# A minibinder on the strand and loops of a PKD domain-containing protein

The binder covers a short strand and its flanking loops near the C-terminal end of the target, a PKD domain-containing protein from unclassified Bacteroidota. This surface mixes nonpolar side chains with exposed backbone groups.

Target sequence: MKKLFTKLTLLFIVLALSPAIQSQMILEYNLELSSGTTITLPLYGTVNVTVDWGDGNTEPYTTTGNKNHTYATGGTKAVSISGSLTQFGSGVAYNNADKLVRVTSFGNLGLTSL

Starting binder, a helical protein of 70 residues: QMTKAQQLLSRILRAVAEGEDGAKERINEYLVDQIRSGKPLSLERFREFLKKDEPALYEEFREEFDEILQ

Folding the sequences together gives this model.
């Protein structure tokens, strides 16, 4: 019994930590790095995504452009983007970009380099 | 819709999560810098970064880069 329980617990931990192909682009932001609690996602190219802002809000987007979200609280936020997106970035500087601290996953959104 | 470029990026990120600690940090700094500047993410620019700053990792994946980009 104890050895079986330990094996099952370890298997669950390994499965939860396994580097499966992430379907989502995952970004970490630190809202404390500059004033305000707004972040901006530069969604360009072909856009058909759902954004989970990490505060209980989830929003779909089907148009190009910079997408803003203002958090009620500061601190660190994990933002995930799922669906189809061919371009992250507009080619020019944009507001609130300085809050980004990590790209945790690229996902499989269809980003192109051309 | 899933591209070979995204698959390659995912494999590279997985490889550095299991390997040397320094490569993971350098790659994260590169990616954050690119995104902060507003540049669209580009596999070709990522290859050039790896050739310069992570040459052993680049050589591990060189054939896949060549297949996708050339």

All structures and outcomes here are computed rather than measured, with each change judged by how a structure prediction model rates the interface. Every variant is built from the incumbent, the best design so far, and compared with it. Substitutions always refer to the binder.

## The first and second helices

The first variant combines Q6E and I35R, and predicted affinity falls sharply. Binder Q6 originally hydrogen-bonds to the target backbone at G107, L109 and G110, while I35 rests against target F88 and L100. The variant has no reliable placement. Glutamate cannot donate those bonds and arginine brings charge to a nonpolar patch, so either could be responsible.

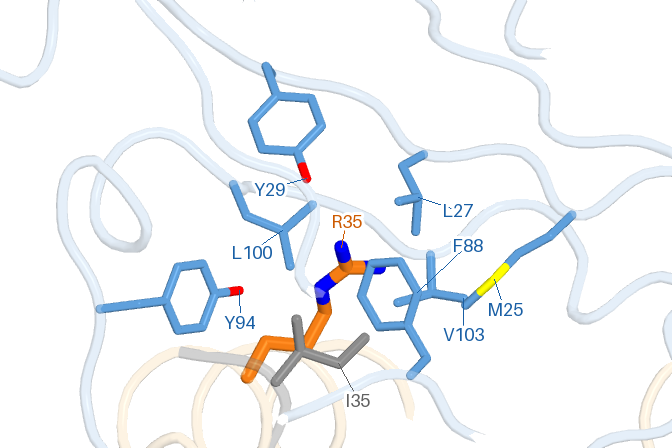
I35R overlaid on the earlier pose near target F88, Y94 and L100, with the old side chain gray, the new one orange and target residues blue. These views use one predicted model apiece and draw its polar contacts as dashes; the text follows the consensus of the predictions, so the two can differ.

With L13E and S37A, predicted affinity rises greatly. Binder L13 only contacts target F106, whereas glutamate keeps that contact and hydrogen-bonds to S105 and the F106 backbone. Binder position 37 grazes the target before and after, making the glutamate the likelier cause. Both substitutions enter the incumbent.

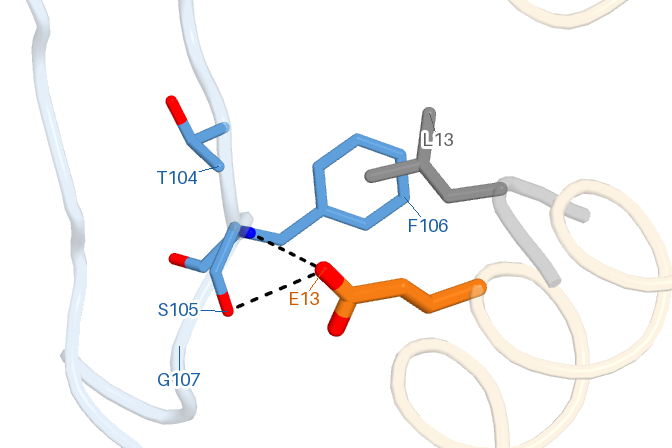
L13E beside target T104, S105, F106 and G107.

## The binder loop and the start of the third helix

Predicted affinity decreases with S42N and L43A. Binder position 42 stays peripheral, but A43 loses the leucine's backbone hydrogen bonds to target L111 and S113, and the binder shifts. The larger side chain may help hold this backbone in register.

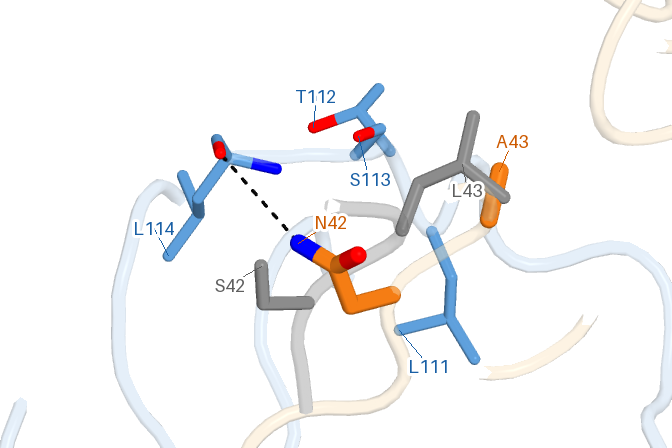
L43A and S42N near target L111, S113 and L114.

P40F with L43M brings a large fall in predicted affinity. Binder F40 adds target S90 to the proline's contacts, while M43 pairs with the backbone of target L114 instead of L111 and S113. Binder L41 also loses its backbone bond to target F88, suggesting a displaced loop.

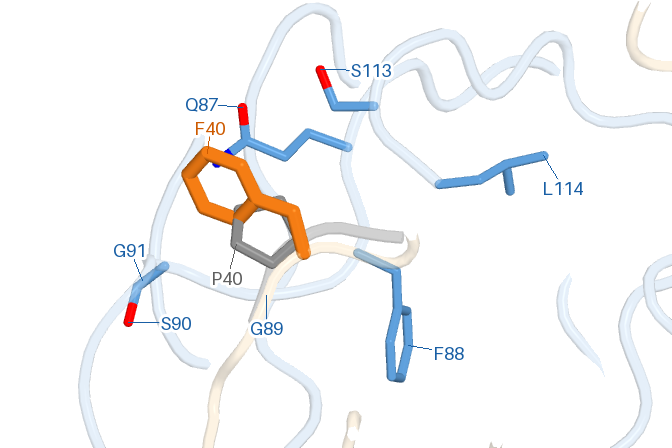
P40F beside target Q87 through G91.

For R14E and P40I, predicted affinity increases. Binder position 14 has no lasting target contact in either form. I40 exchanges the proline's contact with target G89 for S90, and binder G38 gains a backbone bond to target V92. Removing proline may let the loop settle, although R14E could also contribute. Both are carried forward.

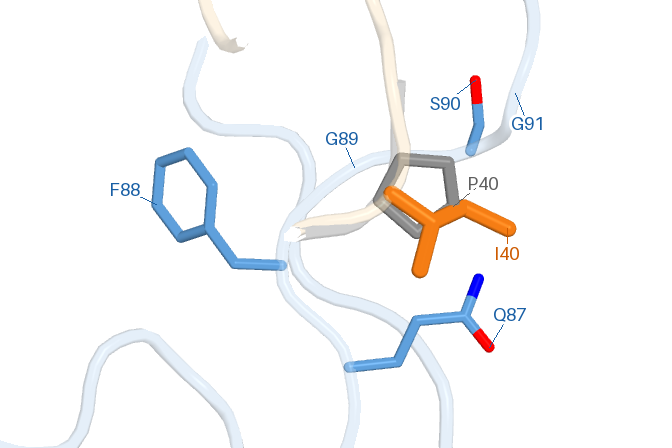
P40I beside target Q87, S90 and G91.

## The helical face along the target strand

A5G and K24P lower predicted affinity steeply. Neither position holds a steady contact before or after, yet binder E13 loses its bond to target S105 and its packing against F106. Glycine and proline both tend to destabilize helices, so the effect may be indirect.

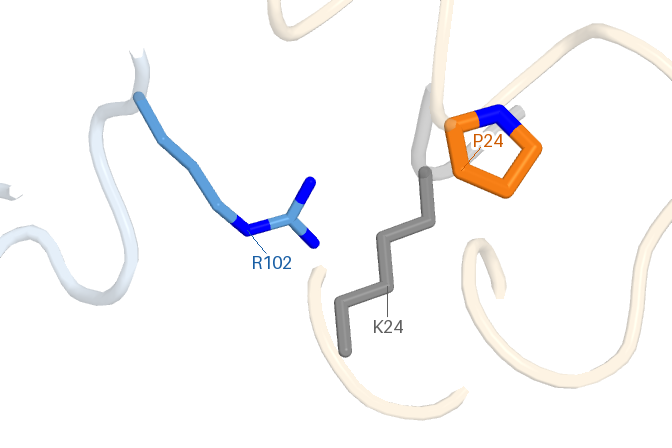
K24P near target R102.

The next variant carries E13K, I35L and I68M, and predicted affinity again falls sharply. Binder K13 bonds to the backbone of target V103, abandoning S105 and F106 as the pose moves. L35 retains the isoleucine's contacts, and M68 loses a marginal one. The charge reversal is the most evident suspect.

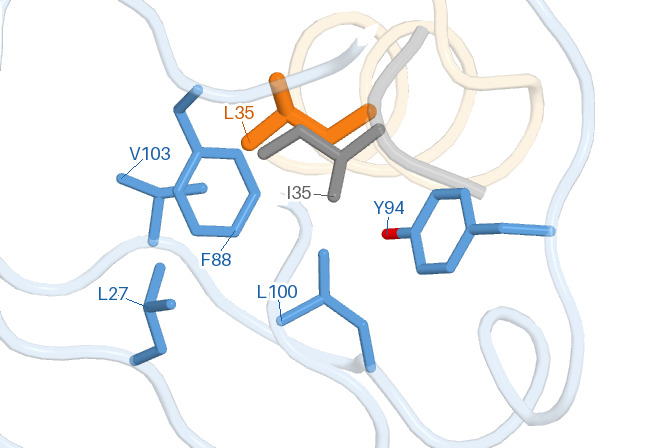
I35L beside target F88, Y94 and L100.

A large decrease in predicted affinity follows E13M and E44A. Binder M13 still touches target F106 but cannot reproduce the glutamate's hydrogen bonds, and the binder repositions. A44 gives up only a faint contact with target L114. Nonpolar contact alone seems insufficient at position 13.

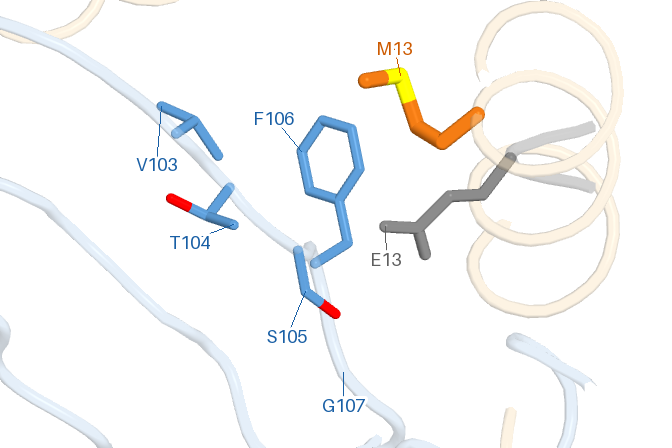
E13M beside target S105, F106 and G107.

With E13N, I35R and L41F together, predicted affinity falls far. The shorter N13 touches target F106 without the former hydrogen bonds. Binder R35 lies among nonpolar target M25, F88 and V103, and F41 trades the backbone bond to target F88 for contact with L111. Each change could be costly.

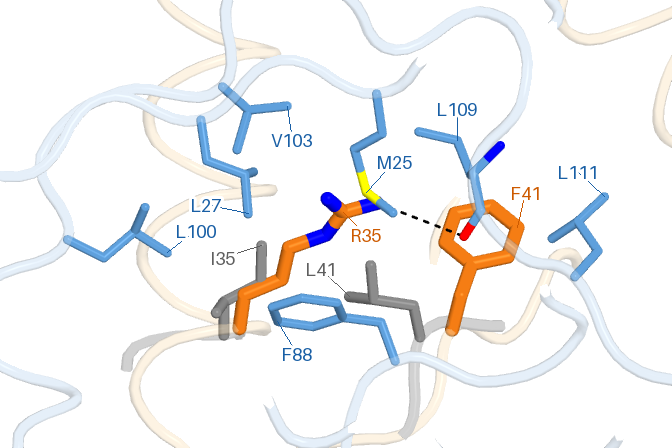
I35R and L41F among target M25, F88, V103 and L111.

## The second helix and the following loop

Predicted affinity decreases greatly with K39G, I40K and L69R. Binder position 39 remains marginal and K40 keeps the isoleucine's partners, while R69 loses the leucine's contact with target L114. That loss, or extra flexibility from glycine, may matter, but the causes cannot be separated.

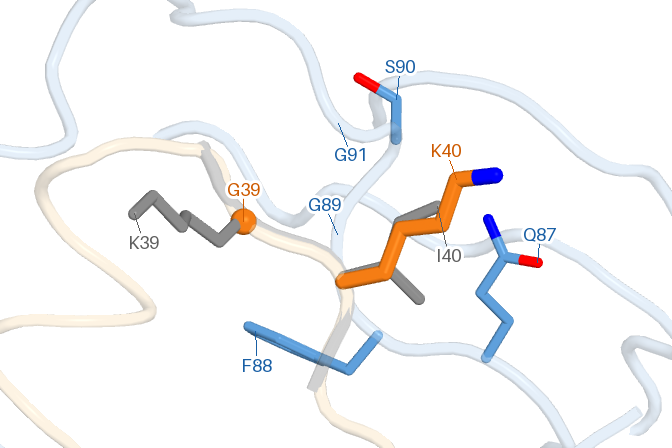
I40K and K39G beside target Q87 through G91.

K24E and N28Q reduce predicted affinity. Binder position 24, previously uninvolved, now forms a salt bridge with target R102. Q28 keeps the asparagine's bond to the target V103 backbone and adds packing there. These gains do not explain the decline, and they show that a new salt bridge is no guarantee of improvement.

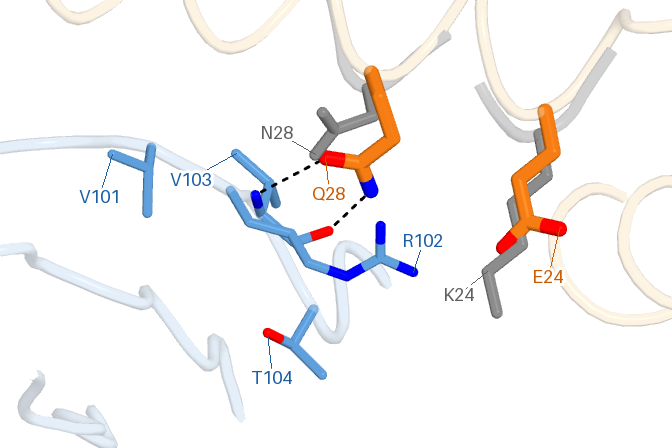
N28Q and K24E near target R102 and V103.

Predicted affinity also falls for V32T and L41I. Binder T32 preserves contact with target L100 and R102 and adds a bond to the V103 backbone, while I41 retains the leucine's interactions with target F88. The contacts offer no clear reason, though threonine makes a packing position more polar.

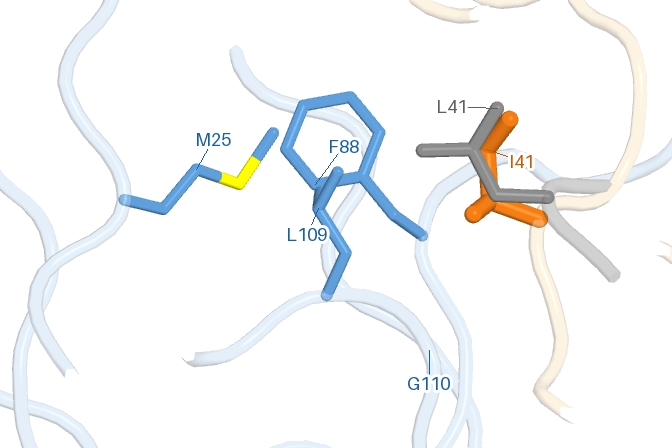
L41I near target M25, F88 and L109.

When E13Q accompanies I35L, predicted affinity decreases. Binder L35 keeps the same partners, but Q13 touches target F106 without the glutamate's hydrogen bonds, and the pose changes. Since glutamine is nearly the same size, the carboxylate itself appears to matter.

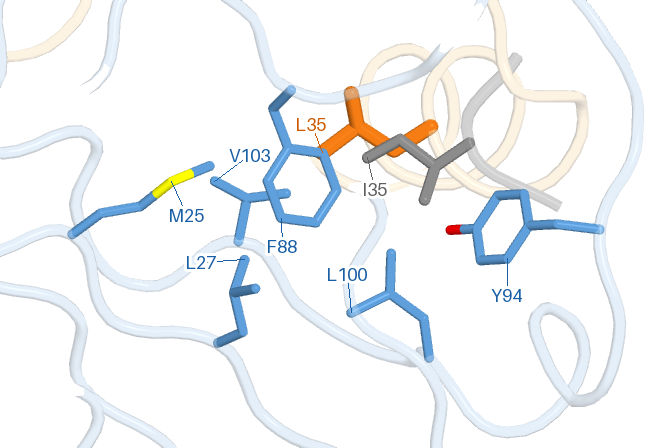
I35L near target F88, L100 and V103.

The pair L41V and E44R gives a fall in predicted affinity. Binder V41 still contacts target F88 and bonds to its backbone, and position 44 still only brushes target L114. The unchanged contacts leave this result unexplained.

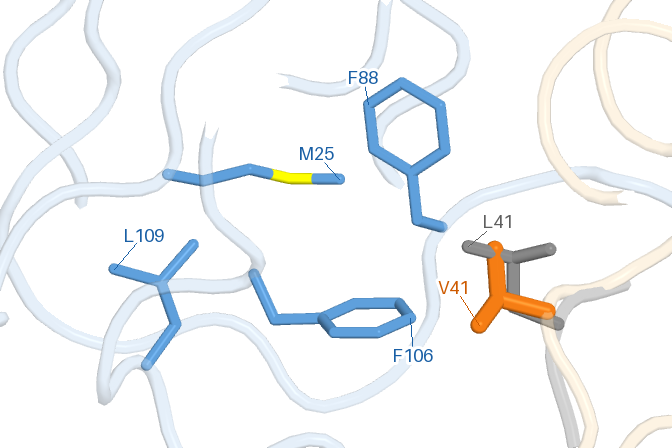
L41V near target F88, F106 and L109.

## The binder loop and the flanking helices

E13N and I40T decrease predicted affinity by a wide margin. Binder N13 has no persistent contact, and T40 keeps target Q87 while losing S90 and G91. Binder L41 also loses its backbone bond to target F88, so both regions appear to loosen.

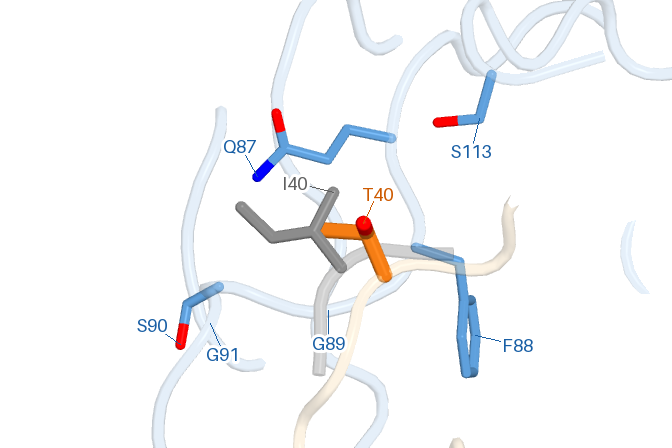
I40T near target Q87, S90 and G91.

With L41R, L43R and I68F, predicted affinity falls steeply. The incumbent's L41 lies against target F88, with L43 and I68 skimming L114, but the model cannot place the variant with confidence. Replacing the leucines with long charged side chains plausibly disturbs the loop or the fold.

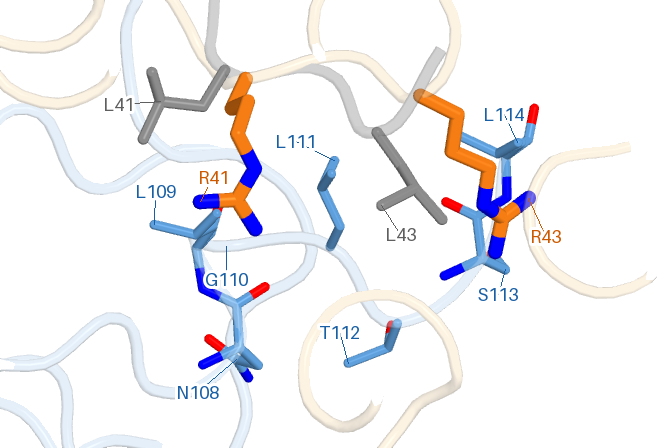
L41R and L43R overlaid on the earlier pose beside target N108 through L114.

Predicted affinity rises with N28S, I40R and E60Q. Binder S28 preserves the bond to the target V103 backbone while giving up contact with R102. R40 keeps target Q87 and exchanges S90 and G91 for a hydrogen bond to S113, and position 60 remains off the interface. Arginine's reach may help, though no variant isolates it. All three join the incumbent.

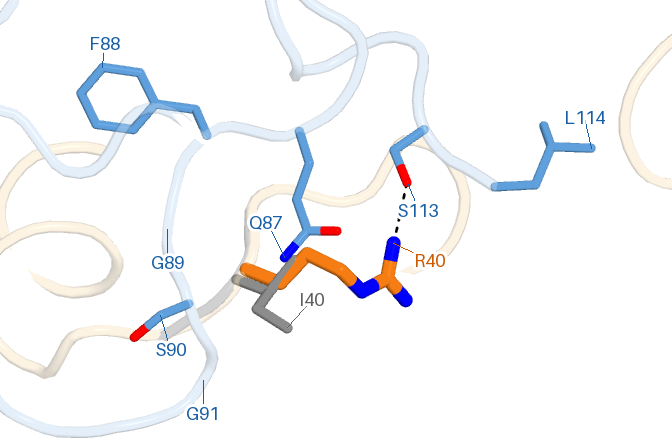
I40R near target Q87 and S113.

E13L and I35L produce a large fall in predicted affinity. Binder L13 makes no lasting contact, forfeiting bonds to target S105 and the backbone of F106 and G107. L35 again matches the isoleucine's contacts, which points toward the loss of glutamate as the cause.

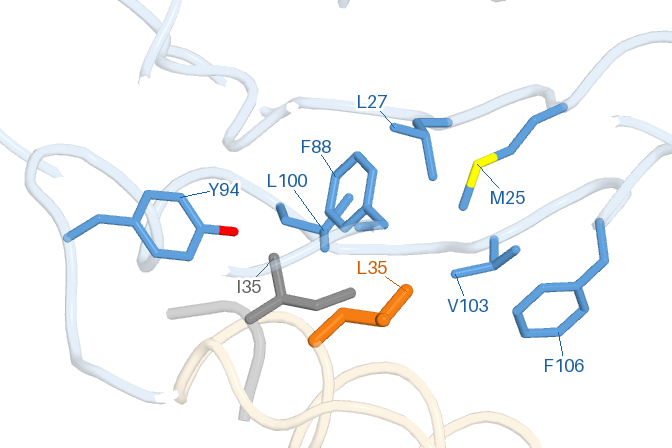
I35L beside target F88, Y94 and L100.

## The complete interface

The best design carries L13E, R14E, N28S, S37A, P40R and E60Q. Its predicted affinity is far above that of the starting binder, and its interface is modelled with confidence.

Final sequence: QMTKAQQLLSRIEEAVAEGEDGAKERISEYLVDQIRAGKRLSLERFREFLKKDEPALYEQFREEFDEILQ

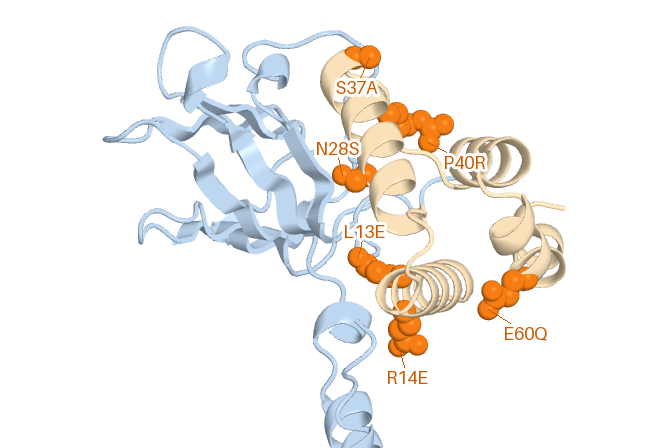
The final complex, with the target pale blue, the binder pale orange and the side chains that differ from the start as orange spheres.

The predictions most consistently favor glutamate at binder position 13, accepting hydrogen bonds from target S105 and the adjacent backbone. Every variant that replaces it loses predicted affinity, although each carries other substitutions too.

Around it, the modelled interface relies on nonpolar side chains. Binder L9, I12, I27 and L31 surround target F106, V32 and I35 cover target L100, and I35 and L41 meet target F88. L43 sits against the end of the target chain.

Exposed target backbone supplies further partners: V103 for binder S28, D98 and L100 for R36, and the loops for the backbone of G38, L41 and L43. Position 40 appears in improved designs as isoleucine or as arginine, which reaches target S113.

The predictions argue against arginine at the nonpolar positions 35, 41 and 43, against glycine or proline in the first two helices, and against replacing the leucines at 41 and 43 even conservatively. These cautions all rest on combined substitutions.